# An antibody Fv against the helical face of an EthD domain-containing protein

The surface this antibody covers on its target, an EthD domain-containing protein, is mostly helical, with a loop and a short piece of strand at one edge. Alanines, a proline, a methionine and a phenylalanine provide nonpolar patches among charged glutamates and arginines. All structures and binding outcomes here are computed predictions, not experimental measurements.

Target sequence: MFKLITLLKRRPGMTREAFRDHYESRHRLIGEKYLTGFADHYVRRYVEPLPGGGEPGHDVIMEIWLPDRARFEALMRRLAEPEAAAEIAEDEERLFDRAATLTFTVSEVASVMN

Starting Fv: VH: QVQLQESGPGLVKPSETLSLTCTVSGFSDYSYYYHWVRQAPGKGLEWLGVIAIFGVKEYNTPFTSRLTISVDTSKNQFSLKLSSVTAADTAVYYCARGAYYPLDHWGQGTLVTVSS VL: EIVLTQSPDFQSVTPKEKVTITCRASQSIKKFLHWYQQKPDQSPKLLIKHASTLMSGIPSRFSGSGSGTDFTLTINSLEAEDAATYYCQQSIEFPLTFGQGTKLEIK

Here is the predicted structure of the unmutated complex.
């Protein structure tokens, strides 16, 4: 199981409401177009700061889950095709501060809570 | 602000391997792609290949048998190795970065001369 | 592979003139064409991406147009600092390819 985590910051000058509206009405659809058939899970988690927590460094925790390395590698090849890459990058520029973007995978260890 | 800097020997003997390294200020976004481009003296730009952190690697057709591009994220570096060089491989070599394929940041370039 | 052919190869121009450089692709590349400026002894600099999107910090006298196979870079009022070699590059498919270049000189 590959869990790809991306931390995203809205473009400078964009309100949180405009950011969420654009992400869910446009960028999400582009994401679904390219992730369908590859990802088992595609989630945008909008950060809601706790009182006194200060300005968060990112606005969204986005997760893509893939069943194995082969599917992950196939997805990366699909996203790298020049036409797909240009469509994604064009909309990312309208939405994200790319200098703040962080992408990583995780190892997961869970406690049993009974 | 991203910075790219080429390094490596400026002189390589014929039939040997040309080896260059590009140091990048950091690898943080899967959507940045890292390219090698060269320019023979007085000539145009020639794309050599591209690498991304997550497994994407493509080479220009004439170089597929001689060229290796690799990345070392622990050192913030990506590298070029071109085997069996001749005088025709004398050029300025640039490393460059793009949000995919428009090359928005370039290193200063390094001249590599192939001569005995 | 996709061949990009620029016209002209060389042009001597007077300051303040409008300059037009063309790039023709051997097959449709939609809008996936980018323009670079290279001054002597310098690295190339991205001017325009995706046929018409002007990069941040590039003077507004530069513009790009076209789609499919025929593309144009326009400098509306040439300045002396615009003396350089200009390249187009396609990104619709691998291998990525550049045009042969257009050298502009000031009269």
């Amino acid at each position: 199981m590959f869990k790809l985590i991306t931390l995203l910051k809205r473009r400078p000058g964009m309100t949180r409401e405009a950011f969420r509206d654009h992400y869910e009405s446009r960028h999400r659809l582009i994401g679904e177009k390219y992730l369908t058939g590859f990802a088992d899970h595609y989630v945008r988690r909008y950060v809601e700061p706790l009182p006194g927590g200060g300005e968060p460094g990112h606005d969204v925790i986005m997760e893509i889950w893939l069943p194995d390395r082969a599917r992950f590698e196939a997805l990366m090849r699909r996203l790298a095709e020049p036409e797909a890459a240009a469509e994604i990058a064009e909309d990312e520029e309208r939405l994200f501060d790319r200098a703040a973007t962080l992408t990583f995978t995780v190892s997961e260890v869970a406690s049993v809570m009974n | 602000q991203v910075q790219l800097q080429e390094s490596g020997p400026g002189l390589v003997k014929p039939s040997e391997t040309l080896s260059l390294t590009c140091t990048v200020s950091g690898f943080s976004d899967y959507s940045y792609y890292y390219h090698w481009v060269r320019q023979a003296p007085g000539k145009g730009l020639e794309w050599l290949g591209v690498i991304a952190i997550f497994g994407v690697k493509e080479y220009n057709t004439p170089f597929t048998s001689r060229l290796t591009i690799s990345v070392d994220t622990s050192k913030n570096q990506f590298s070029l190795k071109l085997s069996s060089v001749t005088a025709a491989d004398t050029a300025v070599y640039y490393c460059a970065r793009g949000a995919y394929y428009p090359l928005d940041h370039w290193g200063q370039g390094t001249l590599v001369t192939v001569s005995s | 592979e996709i061949v990009l052919t620029q016209s002209p190869d060389f042009q001597s121009v007077t300051p303040k003139e409008k300059v037009t450089i063309t790039c023709r692709a051997s097959q449709s590349i939609k809008k996936f064409l980018h323009w670079y400026q290279q001054k002597p002894d310098q690295s190339p600099k991205l001017l325009i991406k995706h046929a018409s999107t002007l990069m941040s910090g590039i003077p507004s006298r530069f513009s790009g147009s076209g789609s499919g196979t025929d593309f144009t870079l326009t400098i509306n009022s040439l300045e002396a600092e615009d003396a350089a070699t200009y390249y187009c590059q396609q990104s619709i498919e691998f291998p990525l390819t550049f045009g042969q270049g257009t050298k502009l000189e000031i009269k």

Residues are numbered sequentially along each chain, not by an antibody scheme. Each variant is built on the current lead, the best design so far, and compared with it.

## Heavy CDR2 and its surroundings

Grafting heavy Phe54Thr onto the starting design improves its predicted grip. The phenylalanine lies against target Phe72 and Met76, whereas threonine keeps only Met76. A lost contact does not explain a gain, though the ring may be too bulky here. This variant becomes the current lead.

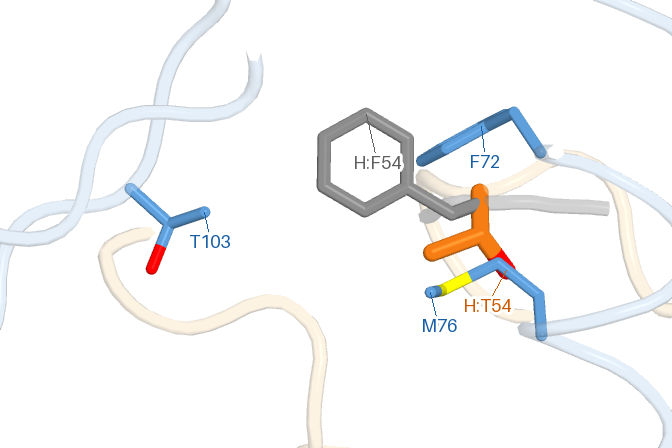
Heavy Phe54Thr, with the old side chain in gray, the new one in orange, and target Phe72, Met76 and Thr103 in blue. Throughout, dashed lines are the polar contacts of just the one model drawn; only those that persist from model to model count as bonds in the text.

What heavy Val56Phe and light Ile92Lys produce together is tighter predicted binding. Heavy position 56 trades target Met76 for Arg77 and Ala80. Light position 92, which only grazed target Pro82, now forms a salt bridge with Glu83, and heavy Tyr100 gains a hydrogen bond to target Glu92. Either the broader ring or the new charge could be responsible, and both are carried forward.

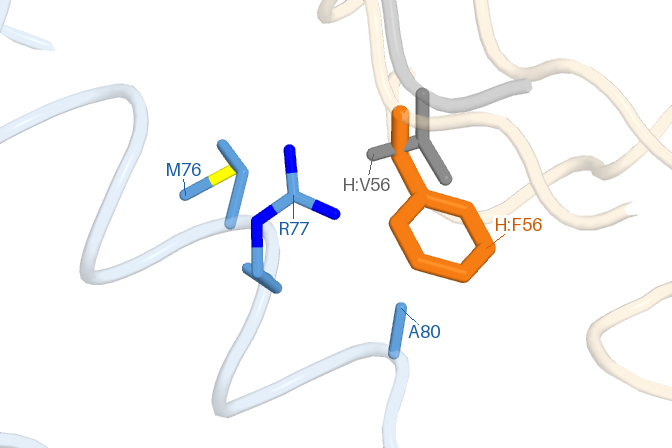
Heavy Val56Phe beside target Met76, Arg77 and Ala80.

The variant with heavy Tyr30Trp and Thr54Val is expected to bind less avidly than the current lead. Heavy Tyr30 rests on target Leu4 and Thr103, but tryptophan finds no stable partner. Heavy Thr54, which in the current lead reaches target Phe72 as well as Met76, keeps only Met76 as valine. Heavy Asp29 also leaves target Thr101, and the heavy Tyr100 hydrogen bond disappears. The blame cannot be divided, and neither replacement is kept.

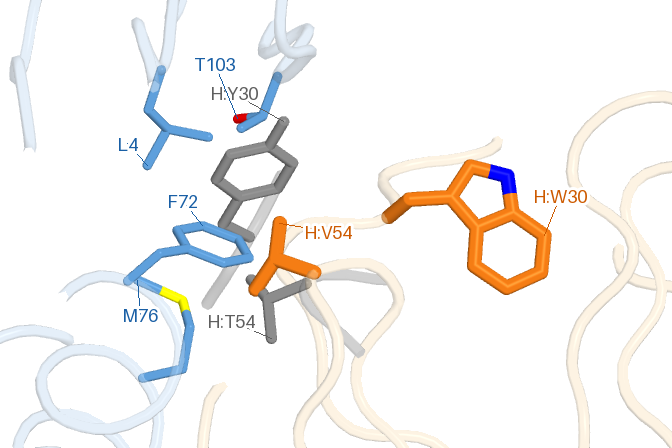
Heavy Tyr30Trp and Thr54Val, with the old binder laid onto the new pose, near target Leu4, Phe72, Met76 and Thr103.

## The CDR3 loops

The light Ser91Met variant shows reduced computed binding and is dropped. Serine skims target Pro82, and the longer methionine merely brushes Pro82 and Glu83. Meanwhile heavy Tyr32 and Ala99 lose target Arg98, and heavy Asp29 loses target Thr101, suggesting that the added bulk shifts how the Fv sits.

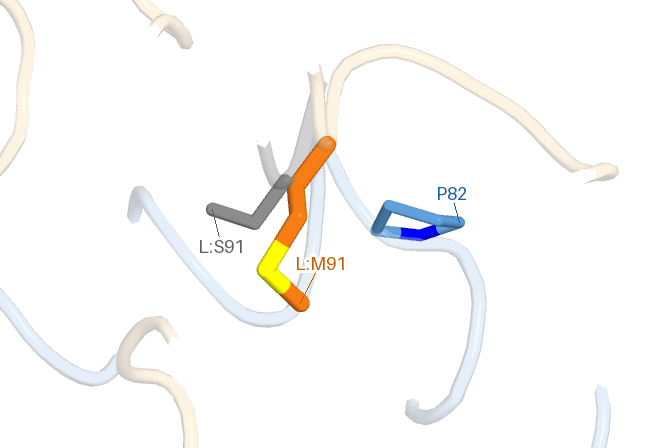
Light Ser91Met beside target Pro82.

Heavy Tyr100Ser is predicted to improve binding. Tyrosine covers target Ala85 and Ala89 and hydrogen-bonds to Glu92, while serine touches only Ala85. Heavy Asp29 also lets go of target Thr101, and heavy Ser31 loses its hydrogen bond to target Arg98. These losses do not explain the gain; perhaps a small residue lets the loop settle more comfortably against the helix. The serine joins the current lead.

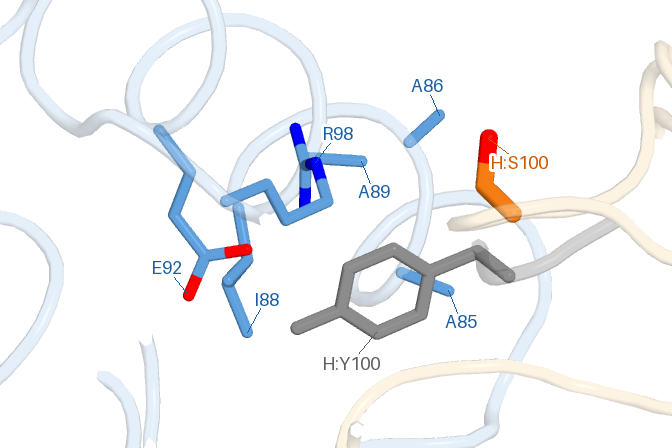
Heavy Tyr100Ser among target Ala85, Ala86, Ile88, Ala89, Glu92 and Arg98.

## Loops around the target helices

Adding heavy Ala52Ser leaves the predicted grip about the same. Neither residue makes lasting contact with the target, so the hydroxyl has no evident partner there. Alanine stays.

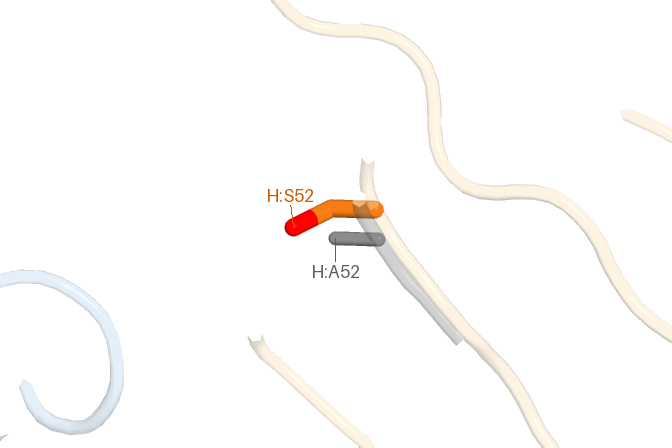
Heavy Ala52Ser, with no target residue close enough to draw.

What light Phe32His produces is weaker modelled binding. Phenylalanine spans target Glu83 and Ala86, but histidine reaches only Glu83. The smaller, more polar ring is probably a poorer cover for the alanine methyl group, and phenylalanine is retained.

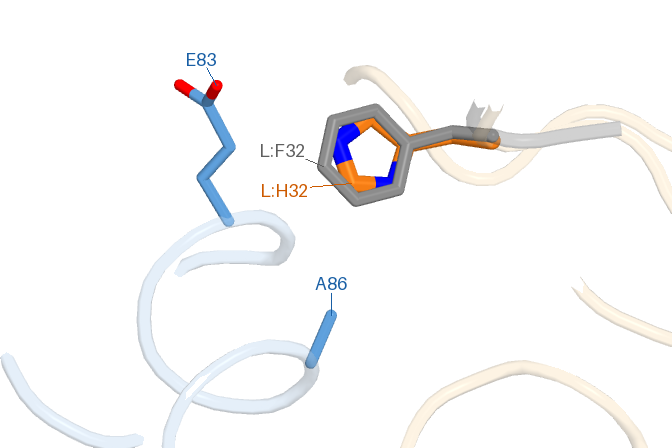
Light Phe32His beside target Glu83 and Ala86.

The variant combining heavy Tyr33His and Ala99Trp is expected to bind less avidly and is set aside. Histidine preserves the contact with target Ala80, while tryptophan adds target Ala89 and Glu92 to the alanine's contact with Arg98. Wider contact need not mean better fit, though the cost could come from either replacement.

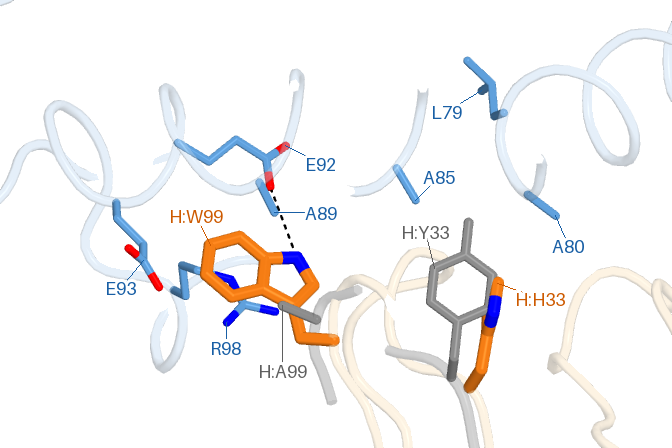
Heavy Ala99Trp and Tyr33His with target residues including Ala80, Ala89, Glu92 and Arg98.

## Heavy CDR1 and light CDR2

The heavy Asp29Gln variant shows essentially unchanged predicted binding and is not adopted. Aspartate only grazes target Thr101 in the current lead, so little seems to be lost when glutamine makes no steady contact.

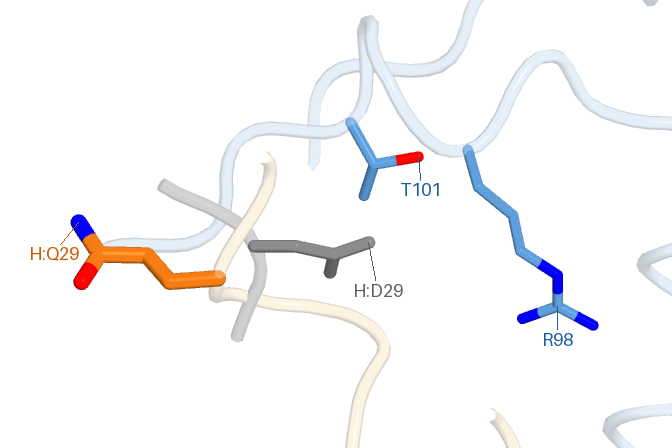
Heavy Asp29Gln near target Arg98 and Thr101.

Light Met55Leu appears to have no real effect on computed binding. Neither hydrophobic side chain engages the target, and methionine remains.

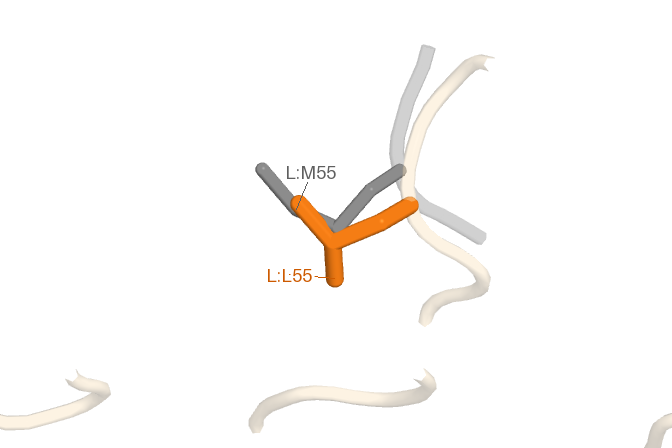
Light Met55Leu, with no target residue near enough to show.

Grafting heavy Tyr32Glu and Tyr33Val onto the current lead greatly loosens its predicted grip. Glutamate replaces ring packing against target Arg98 with a salt bridge; heavy Asp29 also pairs with that arginine, while heavy Ala99 loses it. Valine gives up target Ala80. The new charge pairs apparently cannot make up for the lost aromatic packing, though neither replacement is tested alone. Both are discarded.

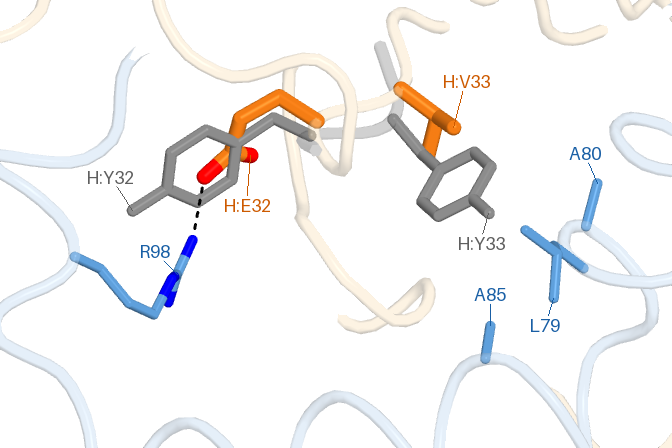
Heavy Tyr33Val and Tyr32Glu with target Leu79, Ala80, Ala85 and Arg98.

## Heavy CDR3 and the light-chain face

What heavy Tyr101Asn produces is far weaker predicted binding. Tyrosine hydrogen-bonds to the backbone of target Ala80 and lies across Ala80, Pro82 and Ala85, whereas asparagine touches only Ala86. Heavy Asp29 picks up target Arg98 and Thr101, and heavy Ala99 loses Arg98. Asparagine presumably lacks both the reach and the flat surface that this junction between helices suits, and tyrosine stays.

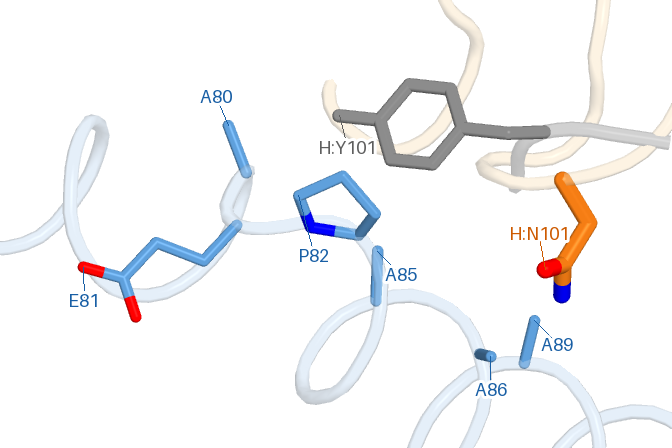
Heavy Tyr101Asn with target residues including Ala80, Pro82, Ala85 and Ala86.

The light Lys30Tyr variant is expected to bind much less avidly and is dropped. The salt bridge to target Glu83 vanishes, and tyrosine makes no lasting contact in its place. Light Lys92 also leaves Glu83, and heavy Tyr32 and Ala99 leave target Arg98, so this charge pair may help position the whole Fv.

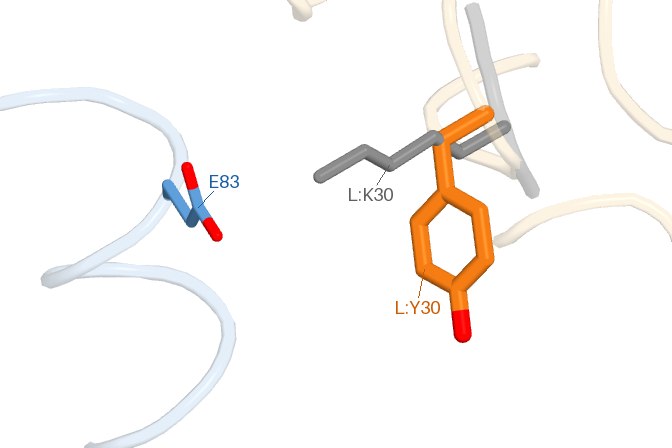
Light Lys30Tyr beside target Glu83.

The variant with heavy Tyr33His and light Phe94Met shows sharply reduced modelled binding. Histidine again holds target Ala80, but methionine loses the phenylalanine's contact with target Pro82, and light Lys92 slips off Glu83. Target Arg98 exchanges heavy Ala99 for polar contacts with heavy Asp29 and Ser31. Either original ring could matter, and both are retained.

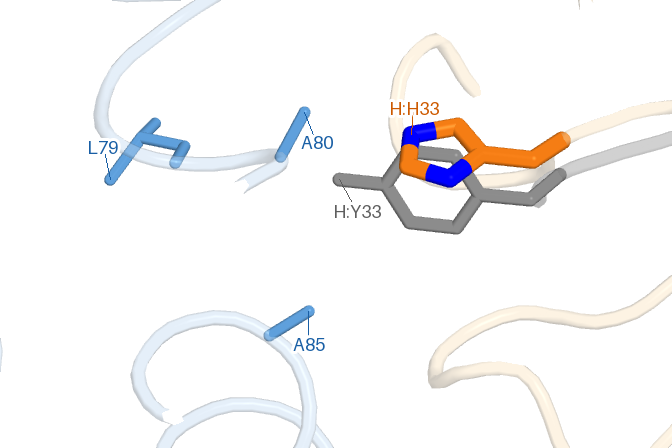
Heavy Tyr33His near target Leu79, Ala80 and Ala85.

Heavy Asp29Glu with light Lys49Gly is predicted to impair binding, and the pair is not kept. Glutamate gives up a glancing touch on target Thr101, and glycine removes a framework salt bridge to target Glu93. Heavy Tyr32 and Ala99 also lose target Arg98. Since heavy position 29 tolerates glutamine, the missing lysine is the likelier cause, although no variant isolates it.

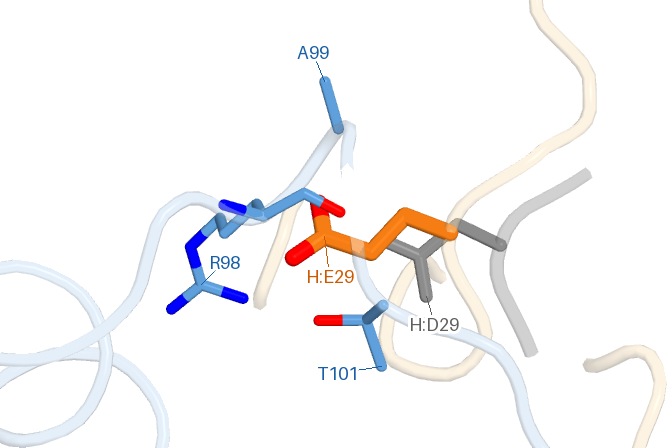
Heavy Asp29Glu near target Arg98, Ala99 and Thr101.

## Along heavy CDR1

Grafting on heavy Ser31Arg and Ala52Ser leaves the predicted grip much as it is. Where heavy Ser31 only brushes target Arg98, arginine makes a backbone hydrogen bond to it and a salt bridge to target Glu92. Heavy Ser28 gains hydrogen bonds to target Thr101 and Thr103, heavy Asp29 pairs with Arg98, and heavy position 52 remains out of contact. The new arginine's charge sits close to that of target Arg98, however, and heavy Ala99 loses its contact there, which may cancel the gains. Neither replacement is adopted.

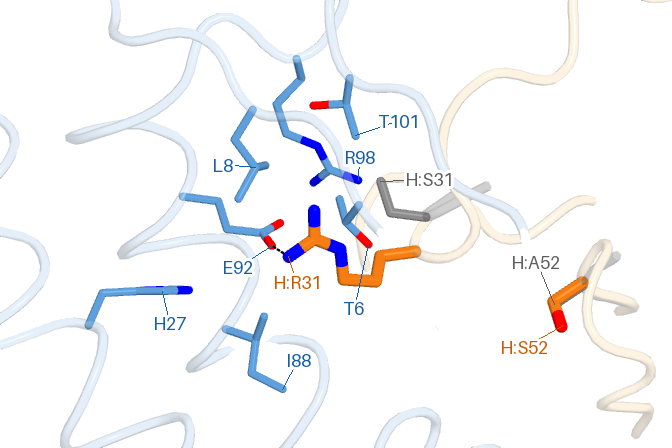
Heavy Ser31Arg and Ala52Ser with target residues including Glu92, Arg98 and Thr101.

What heavy Tyr33Trp produces is much weaker computed binding. Both rings rest on target Ala80, so the contacts do not account for the drop. The site may need tyrosine's particular size and shape, which would also fit the predicted losses in variants carrying histidine or valine here. Tyrosine stays.

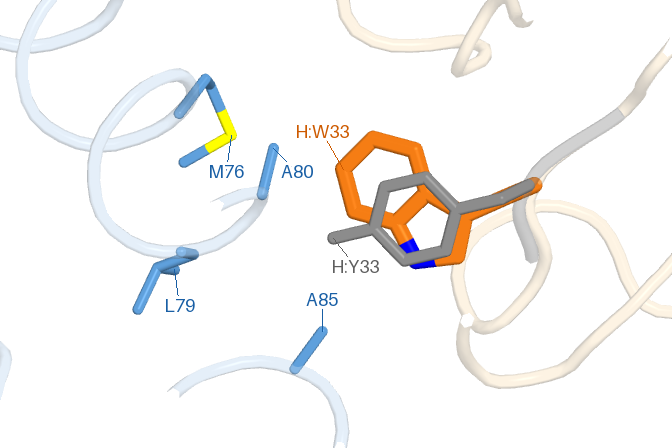
Heavy Tyr33Trp among target Met76, Leu79, Ala80 and Ala85.

## The whole interface

The best design carries heavy Phe54Thr, Val56Phe and Tyr100Ser with light Ile92Lys. It is predicted to bind far better than the start, and its interface is modelled with confidence.

Final Fv: VH: QVQLQESGPGLVKPSETLSLTCTVSGFSDYSYYYHWVRQAPGKGLEWLGVIAITGFKEYNTPFTSRLTISVDTSKNQFSLKLSSVTAADTAVYYCARGASYPLDHWGQGTLVTVSS VL: EIVLTQSPDFQSVTPKEKVTITCRASQSIKKFLHWYQQKPDQSPKLLIKHASTLMSGIPSRFSGSGSGTDFTLTINSLEAEDAATYYCQQSKEFPLTFGQGTKLEIK

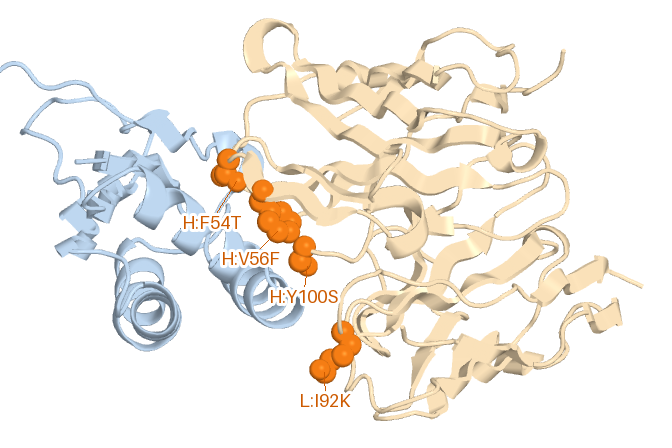
The whole final complex, with the target in pale blue, the binder in pale orange and side chains that differ from the start as orange spheres.

The predictions favor aromatic cover over the target stretch from Ala80 to Ala86. The clearest cases are tyrosines at heavy 33 and 101 and phenylalanine at light 32. Heavy Phe56 and light Phe94 fit the pattern, as do heavy Tyr30 and Tyr32 against target Thr103 and Arg98, though their evidence comes only from paired replacements. The predictions also favor lysines facing the target's glutamates: light 30 above all, at Glu83, and less certainly light 92 at Glu83 and light 49 at Glu93.

Small polar residues are preferred at heavy 54, heavy 100 and light 91, while heavy 29, heavy 52 and light 55 tolerate the mild replacements tried alone. The things to avoid are bulk at those small polar positions, resizing or removing the central rings, and giving up the lysine salt bridges, even when a variant gains contacts elsewhere.